Scientist: The target is a bacterial cytoplasmic protein: MENNQQHLLEKLANTKMPYGKYKGKYLIDLPEHYIVWYHNKGFPSGKFGEMLHLVYEIQLNGLEGLVRKLRE

The starting antibody Fv, numbered sequentially along each chain, is: VH: EVQLVESGGGLVQPGGSLRLSCAASGFTFSDYHMNWVRQAPGKGLEWVGQIKSKNYGYTTHYAESVKGRFTISRDDSKNSLYLQMNSLKTEDTAVYYCARLDEKEGGLDYWGQGTTVTVSS VL: DIVMTQTPLSLSVTPGQPASISCKSSQSVLLRGLLNMFNWVLQKPGQSPQRLIYEALNDFSGVPDRFSGSGSGTDFTLKISRVEAEDVGVYYCMQSYNGYTFGQGTKLEIK

In silico complex, binder last:
Amino acid sequence: MENNQQHLLEKLANTKMPYGKYKGKYLIDLPEHYIVWYHNKGFPSGKFGEMLHLVYEIQLNGLEGLVRKLRE
Amino acid sequence: EVQLVESGGGLVQPGGSLRLSCAASGFTFSDYHMNWVRQAPGKGLEWVGQIKSKNYGYTTHYAESVKGRFTISRDDSKNSLYLQMNSLKTEDTAVYYCARLDEKEGGLDYWGQGTTVTVSS
Amino acid sequence: DIVMTQTPLSLSVTPGQPASISCKSSQSVLLRGLLNMFNWVLQKPGQSPQRLIYEALNDFSGVPDRFSGSGSGTDFTLKISRVEAEDVGVYYCMQSYNGYTFGQGTKLEIK
Repeated sequence: MENNQQHLLEKLANTKMPYGKYKGKYLIDLPEHYIVWYHNKGFPSGKFGEMLHLVYEIQLNGLEGLVRKLRE
Repeated sequence: EVQLVESGGGLVQPGGSLRLSCAASGFTFSDYHMNWVRQAPGKGLEWVGQIKSKNYGYTTHYAESVKGRFTISRDDSKNSLYLQMNSLKTEDTAVYYCARLDEKEGGLDYWGQGTTVTVSS
Repeated sequence: DIVMTQTPLSLSVTPGQPASISCKSSQSVLLRGLLNMFNWVLQKPGQSPQRLIYEALNDFSGVPDRFSGSGSGTDFTLKISRVEAEDVGVYYCMQSYNGYTFGQGTKLEIK
């Protein structure tokens, strides 16, 4: 079960924004104000939304560096 | 070099008020959540509260023991964190530390030397 | 509030011997099944506290090889494989899942 959780964090670390102003930017590197905006409006459904919610929690707790270490 | 320096501690009577300051240097202060943590004489550490960074709208969070009596604020233009303490009680007697929440590996990575608050008749 | 309970509250250790400190939380601090919102803090005599180990990803990088952390959810352990004189101080566990709370502290001394 930890292997599935680790896989999700590895996928998050390597996923880039697929659209919008920040297209091409790693999700973990999205501006905090933009992620806070998603949190207040609601995250998209599905796996992409789950990853954005994880970015919110990671940024809130100052853990970006640990996620960046998983980048390939 | 990151530095945090607390000031404003002293002796105050129960029911009184006191304002603590924390001067920050060596980092972009507005990017960081900032915390107050205290330690009563001979006791362990107790978190007092946190103020979020600019990007999180400067929202504040408090330990239940201080809610309604203590107010955390910051002035990013002065690289300064503040703790306004009202309705002080003897159990508020402690060394008060400011501490920065790390943005890389988590946890409170830098702490000041502390300032002593004594609440006594 | 999440209560953090440390055992033992005091340790006296012969130099070169191992030490182990346990911390239990009153509820899980495993955020979304992924991130242990937990770390260890050391306060050496006469000093301010300092971060020792952060265990959010069960990652132990950045610590002396004598120190290791383990556990997840509610049960966490700090181990020192060979205690040295500079290791004396009070060790606190801390959760950051909901607010912040510290354990009572474990005083480590050399005998």

Colleague: All structures and outcomes here are computed, with no measurements behind them.

Scientist: The first trial is heavy G106->L, at a CDR-H3 glycine whose backbone hydrogen-bonds to that of target G62. Before I order it, does it hurt binding?

Colleague: Yes, predicted binding suffers badly, and no reliable pose emerges. Such a close backbone approach probably leaves little room for a side chain.

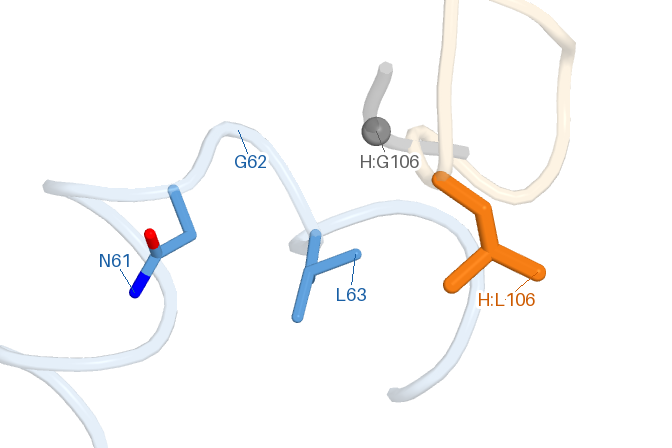
Heavy G106->L near target N61, G62 and L63, with the old residue gray, the new one orange and the target blue. Here and below, any dashes link polar atoms that lie close in one sampled model; the description keeps to bonds found in a majority of the models.

Scientist: Heavy D102 only grazes target N61 and G62. How's binding affected by heavy D102->S together with G106->R at that same glycine?

Colleague: Negatively, in the prediction, and the pose is uncertain. The substitutions can't be separated, though crowding at heavy 106 would fit both trials.

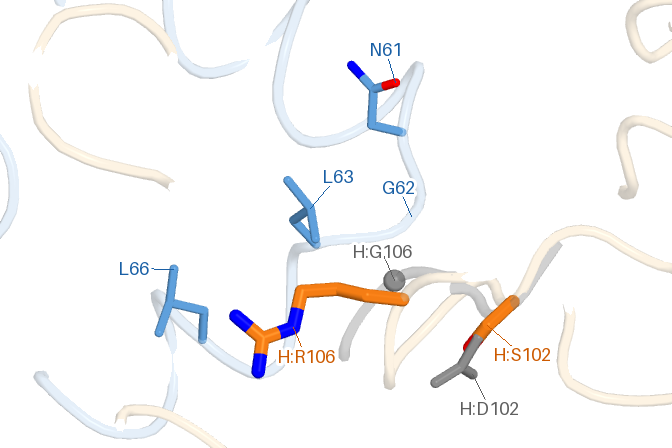
Heavy G106->R and D102->S near target N61, G62, L63 and L66.

Scientist: Light L31, in CDR-L1, rests against target E57. With light L31->V, would the antibody hold on more firmly?

Colleague: No, it is expected to hold far less firmly, with no clear placement. The shorter, beta-branched valine may lose that contact or distort the loop.

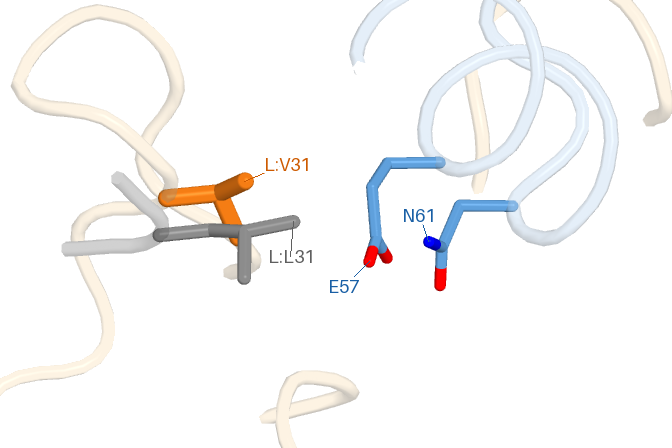
Light L31->V, overlaid on the incumbent's pose, near target E57 and N61.

Scientist: Heavy Y56, in CDR-H2, lies against target E32, V36, Y56 and L60. Light R32 hydrogen-bonds to target H53 and forms a salt bridge with E57. Could you tell me whether heavy Y56->T plus light R32->T improves affinity?

Colleague: No, predicted affinity drops sharply, leaving no trustworthy pose. Threonine probably replaces neither the broad ring nor the long cationic side chain, but either loss could dominate.

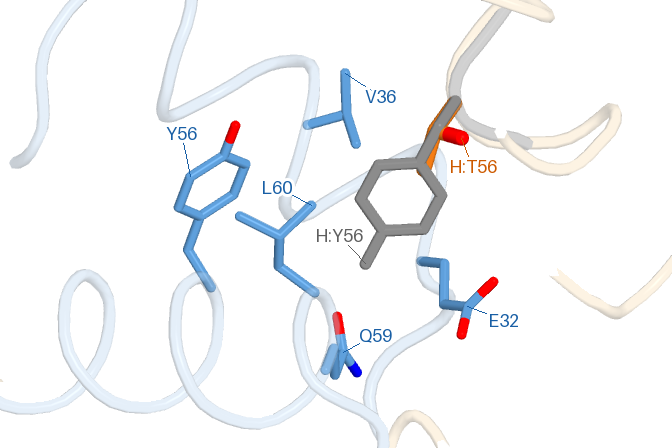
Heavy Y56->T, overlaid on the incumbent's pose, near target E32, V36, Y56 and L60.

Scientist: Light L57, in CDR-L2, has no consistent target contact. Tell me plainly whether light L57->F helps or harms.

Colleague: It harms predicted binding greatly, and the pose is unresolved. The contacts don't explain why.

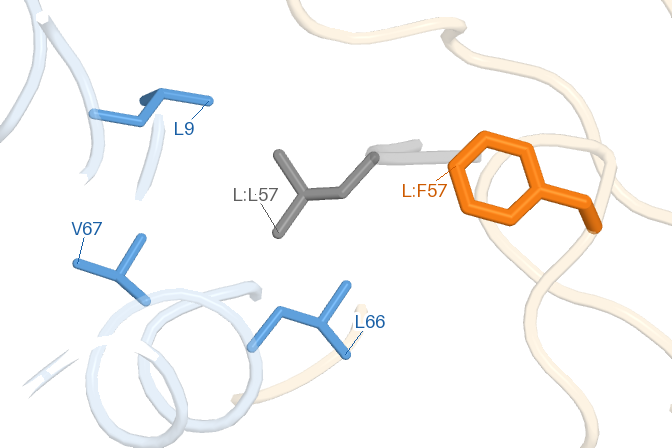
Light L57->F, overlaid on the incumbent's pose, near target L9, L66 and V67.

Scientist: Evaluate light L57->Y at that same position: better binder, worse or equivalent?

Colleague: A worse binder, as modelled, again without a dependable pose. Perhaps the loop accommodates aromatic rings poorly here.

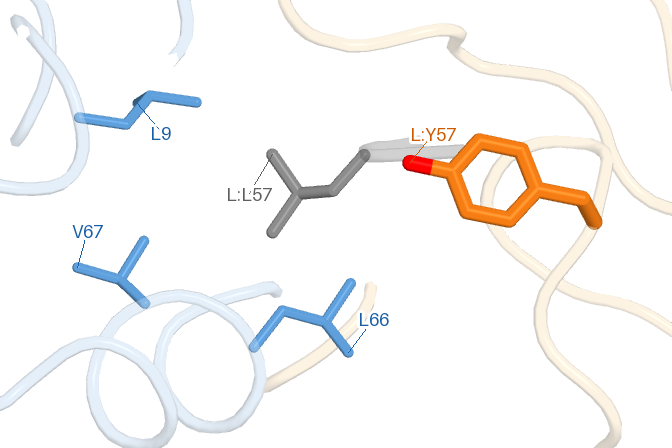
Light L57->Y, overlaid on the incumbent's pose, near target L9, L66 and V67.

Scientist: Light Y54, a framework residue, leans on target L63. Does light Y54->P hurt binding?

Colleague: Yes, predicted binding suffers, and the placement is doubtful. Proline removes the aromatic contact and may also strain the backbone leading into CDR-L2.

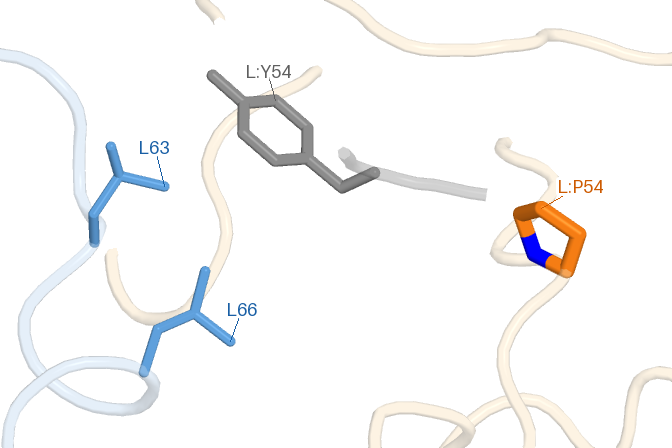
Light Y54->P, overlaid on the incumbent's pose, near target L63 and L66.

Scientist: Heavy N55, in CDR-H2, hydrogen-bonds to target E32, while light N58 makes no lasting contact. How's binding affected by heavy N55->E with light N58->H?

Colleague: Very negatively, by prediction, with no settled pose. The glutamate may repel target E32, though the histidine could contribute. The starting design remains the incumbent.

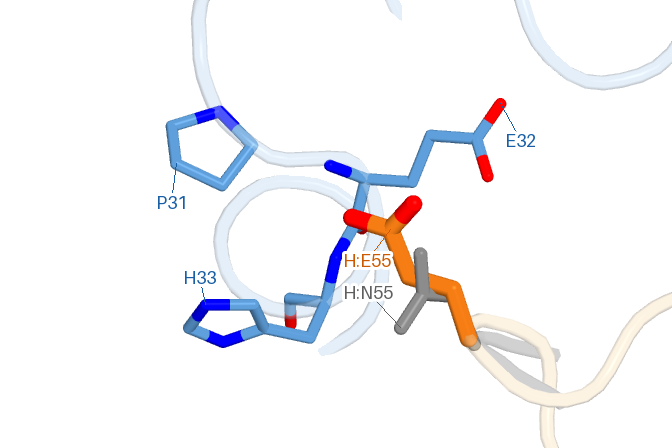
Heavy N55->E, overlaid on the incumbent's pose, near target P31, E32 and H33.

Scientist: Heavy E105, in CDR-H3, touches target L66 and forms a salt bridge with K69. Would heavy E105->Y give a firmer hold?

Colleague: Yes, the modelled hold is firmer, and this becomes the incumbent. Tyrosine lies against target G65, L66 and K69, and its backbone hydrogen-bonds to that of G62. Covering this helix with a ring apparently outweighs the salt bridge, a kind of contact that often contributes little when exposed to water.

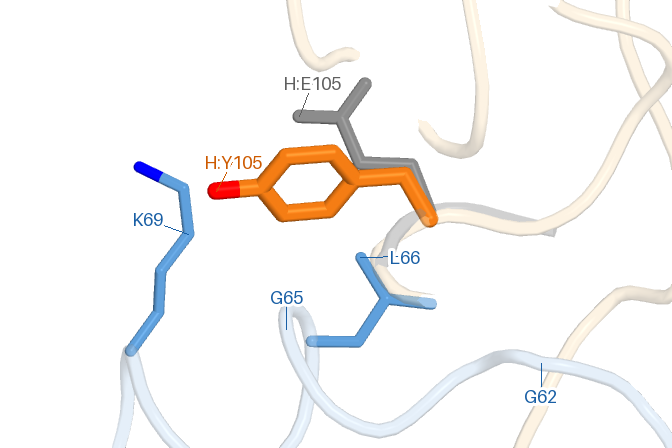
Heavy E105->Y near target G62, G65, L66 and K69.

Scientist: Heavy L101, in the same loop, contacts target N61. Does heavy L101->R improve affinity?

Colleague: Yes, predicted affinity improves greatly, and the substitution is kept. Arginine touches target N61 and G62 and hydrogen-bonds to the backbone of L60. Carbonyls near a helix end often lack partners, which probably suits a long hydrogen-bond donor.

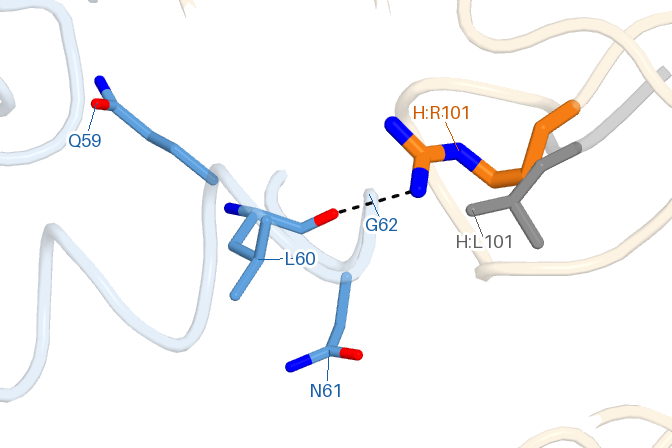
Heavy L101->R near target Q59, L60, N61 and G62.

Scientist: Heavy E103 sits near the like charges of target E32 and E64. Light L35, in CDR-L1, contacts target L9, L63 and L66. Is heavy E103->N with light L35->F better, worse or equivalent?

Colleague: A better binder, as computed, so both carry forward. Asparagine just brushes target G62, E64 and G65, while phenylalanine keeps the leucine's contacts and reaches target I58. Less repulsion and fuller hydrophobic packing are both plausible, but neither is tested alone.

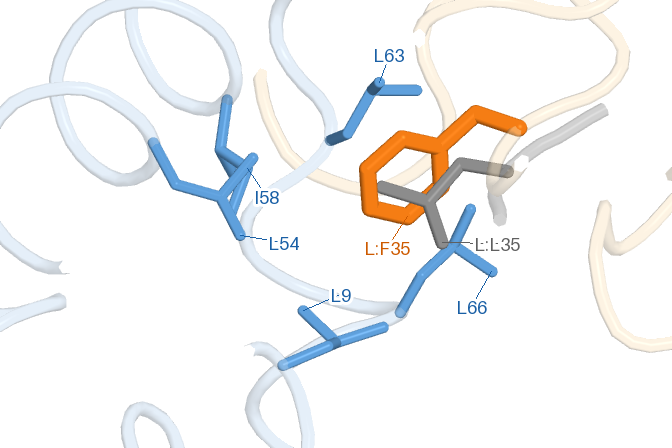
Light L35->F near target L9, L54, I58, L63 and L66.

Scientist: Heavy N55 now touches target H33 as well as bonding to E32. Before I order heavy N55->R, does it hurt binding?

Colleague: Yes, predicted binding suffers. Arginine gains a salt bridge with target E32 but loses the H33 contact. A compact polar fit may matter more here than opposite charge.

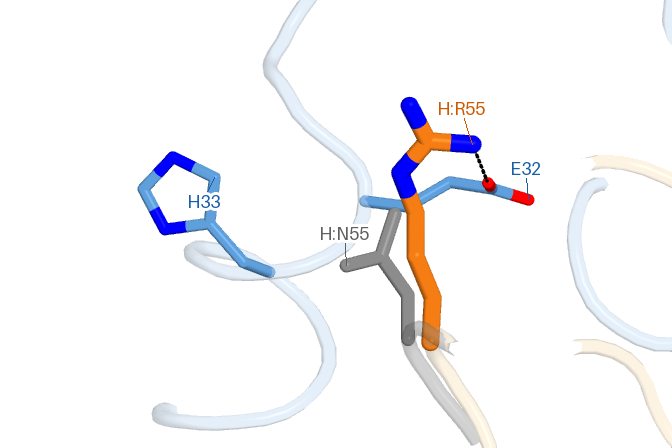
Heavy N55->R near target E32 and H33.

Scientist: In the incumbent, heavy S53 only skims target E32, and light L31 scarcely reaches target E57 and N61. How's binding affected by heavy S53->L with light L31->I?

Colleague: Very negatively, in the prediction. Both new residues remain peripheral, but heavy N55 loses its hydrogen bond and packing with target E32. The leucine may displace CDR-H2, although isoleucine could share the blame, being beta-branched like the earlier valine.

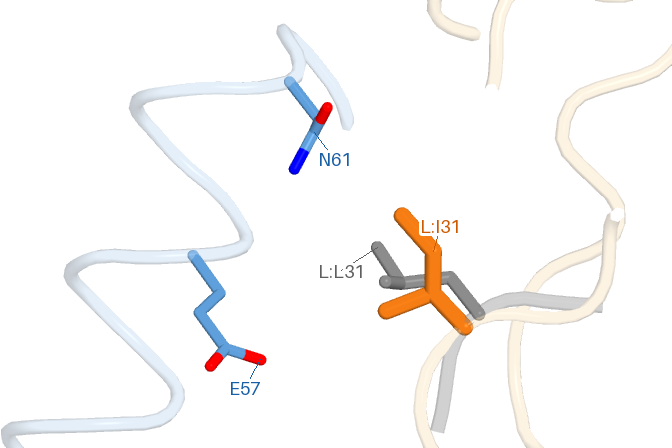
Light L31->I near target E57 and N61.

Scientist: Heavy Y105 covers target G65, L66 and K69, with a backbone bond to G62. Would heavy Y105->F hold more firmly?

Colleague: No, about as firmly, as modelled. Phenylalanine makes the same contacts, suggesting that the hydroxyl adds little. The incumbent keeps tyrosine.

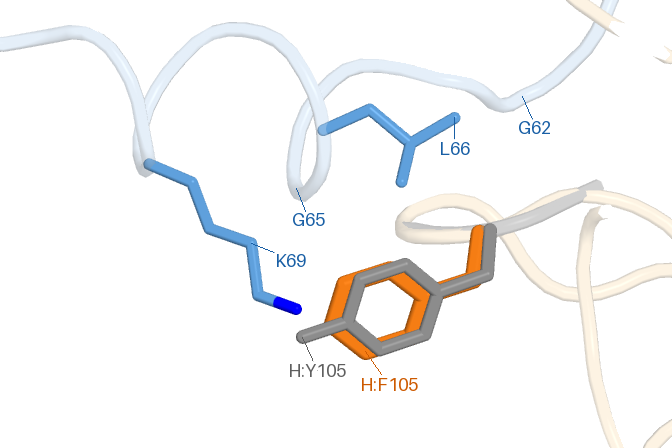
Heavy Y105->F near target G62, G65, L66 and K69.

Scientist: Heavy N55 engages target E32 and H33, whereas heavy D109, in CDR-H3, has no stable target contact. Could you tell me whether heavy N55->H with D109->H improves affinity?

Colleague: No, predicted affinity drops. Heavy H55 still touches both target residues but lacks the hydrogen bond to E32, and heavy H109 gains no contact. The missing bond may be responsible, though an indirect effect from heavy 109 is possible.

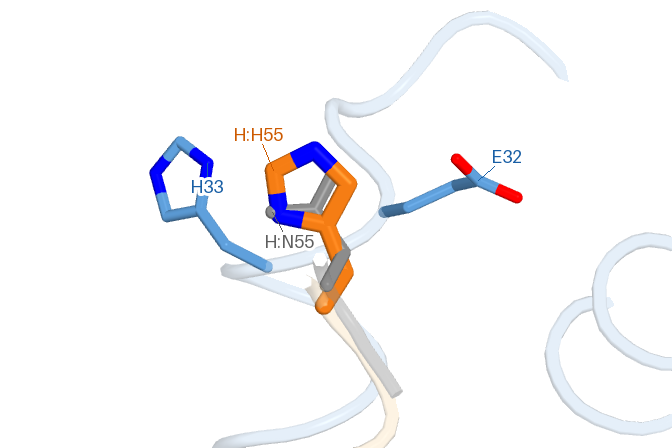
Heavy N55->H near target E32 and H33.

Scientist: Heavy R101 bonds to the target L60 backbone and touches N61, while light D59, in CDR-L2, has no regular target partner. Does heavy R101->F with light D59->R help or harm?

Colleague: It harms predicted binding. Phenylalanine meets target N61 and G62 but cannot donate that bond, and light R59 finds no target contact. Heavy K104 also loses its backbone bond to target L66, and heavy Y105 its contact with target K69. Heavy R101 may anchor the loop, though this pair doesn't isolate its role.

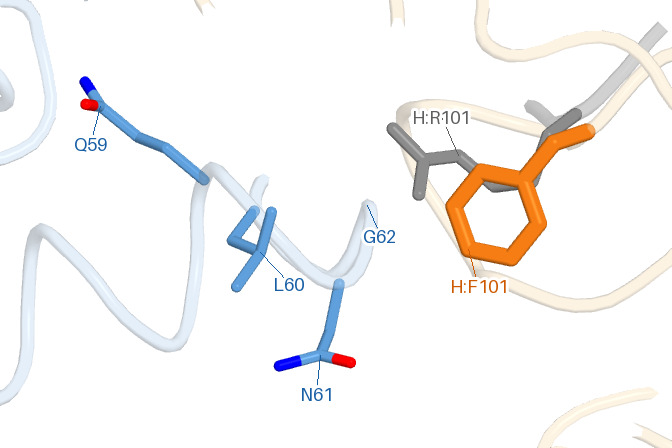
Heavy R101->F near target Q59, L60, N61 and G62.

Scientist: Light F35 nestles among target L9, I58, L63 and L66. Evaluate light F35->W: better, worse or equivalent?

Colleague: A worse binder, by prediction. Tryptophan reaches target L54 but gives up L66, so the larger ring probably sits less well in this patch.

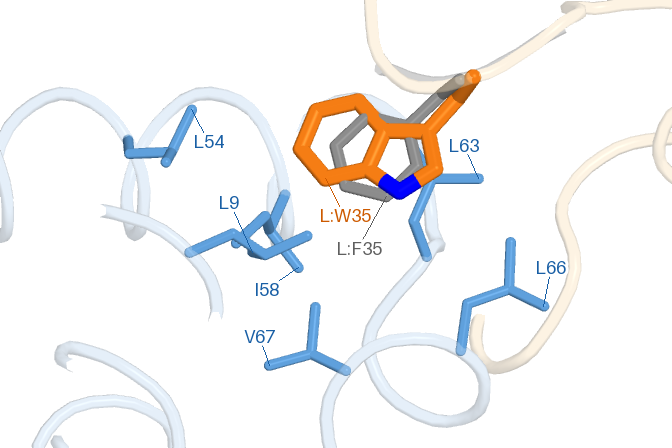
Light F35->W near target L9, L54, I58, L63 and L66.

Scientist: Which design comes out best overall?

Colleague: The one carrying heavy L101->R, E103->N and E105->Y with light L35->F. It has a confidently modelled interface and is predicted to bind far better than the start: VH: EVQLVESGGGLVQPGGSLRLSCAASGFTFSDYHMNWVRQAPGKGLEWVGQIKSKNYGYTTHYAESVKGRFTISRDDSKNSLYLQMNSLKTEDTAVYYCARRDNKYGGLDYWGQGTTVTVSS VL: DIVMTQTPLSLSVTPGQPASISCKSSQSVLLRGLFNMFNWVLQKPGQSPQRLIYEALNDFSGVPDRFSGSGSGTDFTLKISRVEAEDVGVYYCMQSYNGYTFGQGTKLEIK

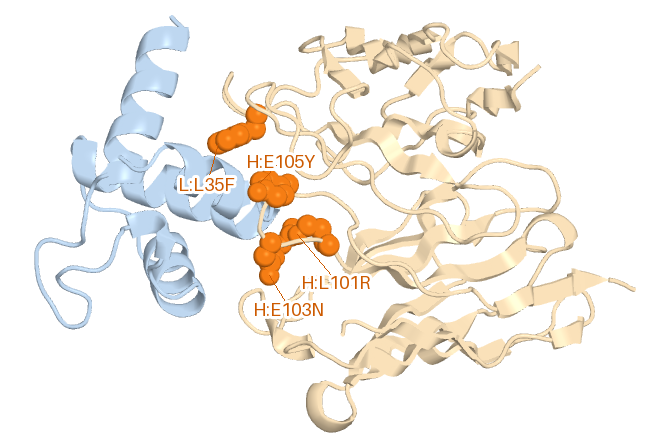
The final complex, with the target pale blue, the antibody pale orange and the substituted side chains as orange spheres.

Scientist: So what does this target want from a binder?

Colleague: The predictions favor backbone hydrogen bonds from heavy 104 to 106 onto target G62, G65 and L66, with glycine at heavy 106 and tyrosine or phenylalanine at heavy 105. They also favor arginine at heavy 101, reaching the target L60 backbone. A neutral heavy 103 near the target's glutamates and phenylalanine at light 35, in the hydrophobic patch, are favored as a pair.

Around that core, they favor keeping asparagine at heavy 55 for target E32 and, on joint evidence, the ring of heavy Y56 against target V36 and L60 and the charge of light R32 beside target E57. They disfavor bulk at heavy 106, arginine at heavy 55, beta-branching at light 31, tryptophan at light 35, proline at light 54 and aromatics at light 57.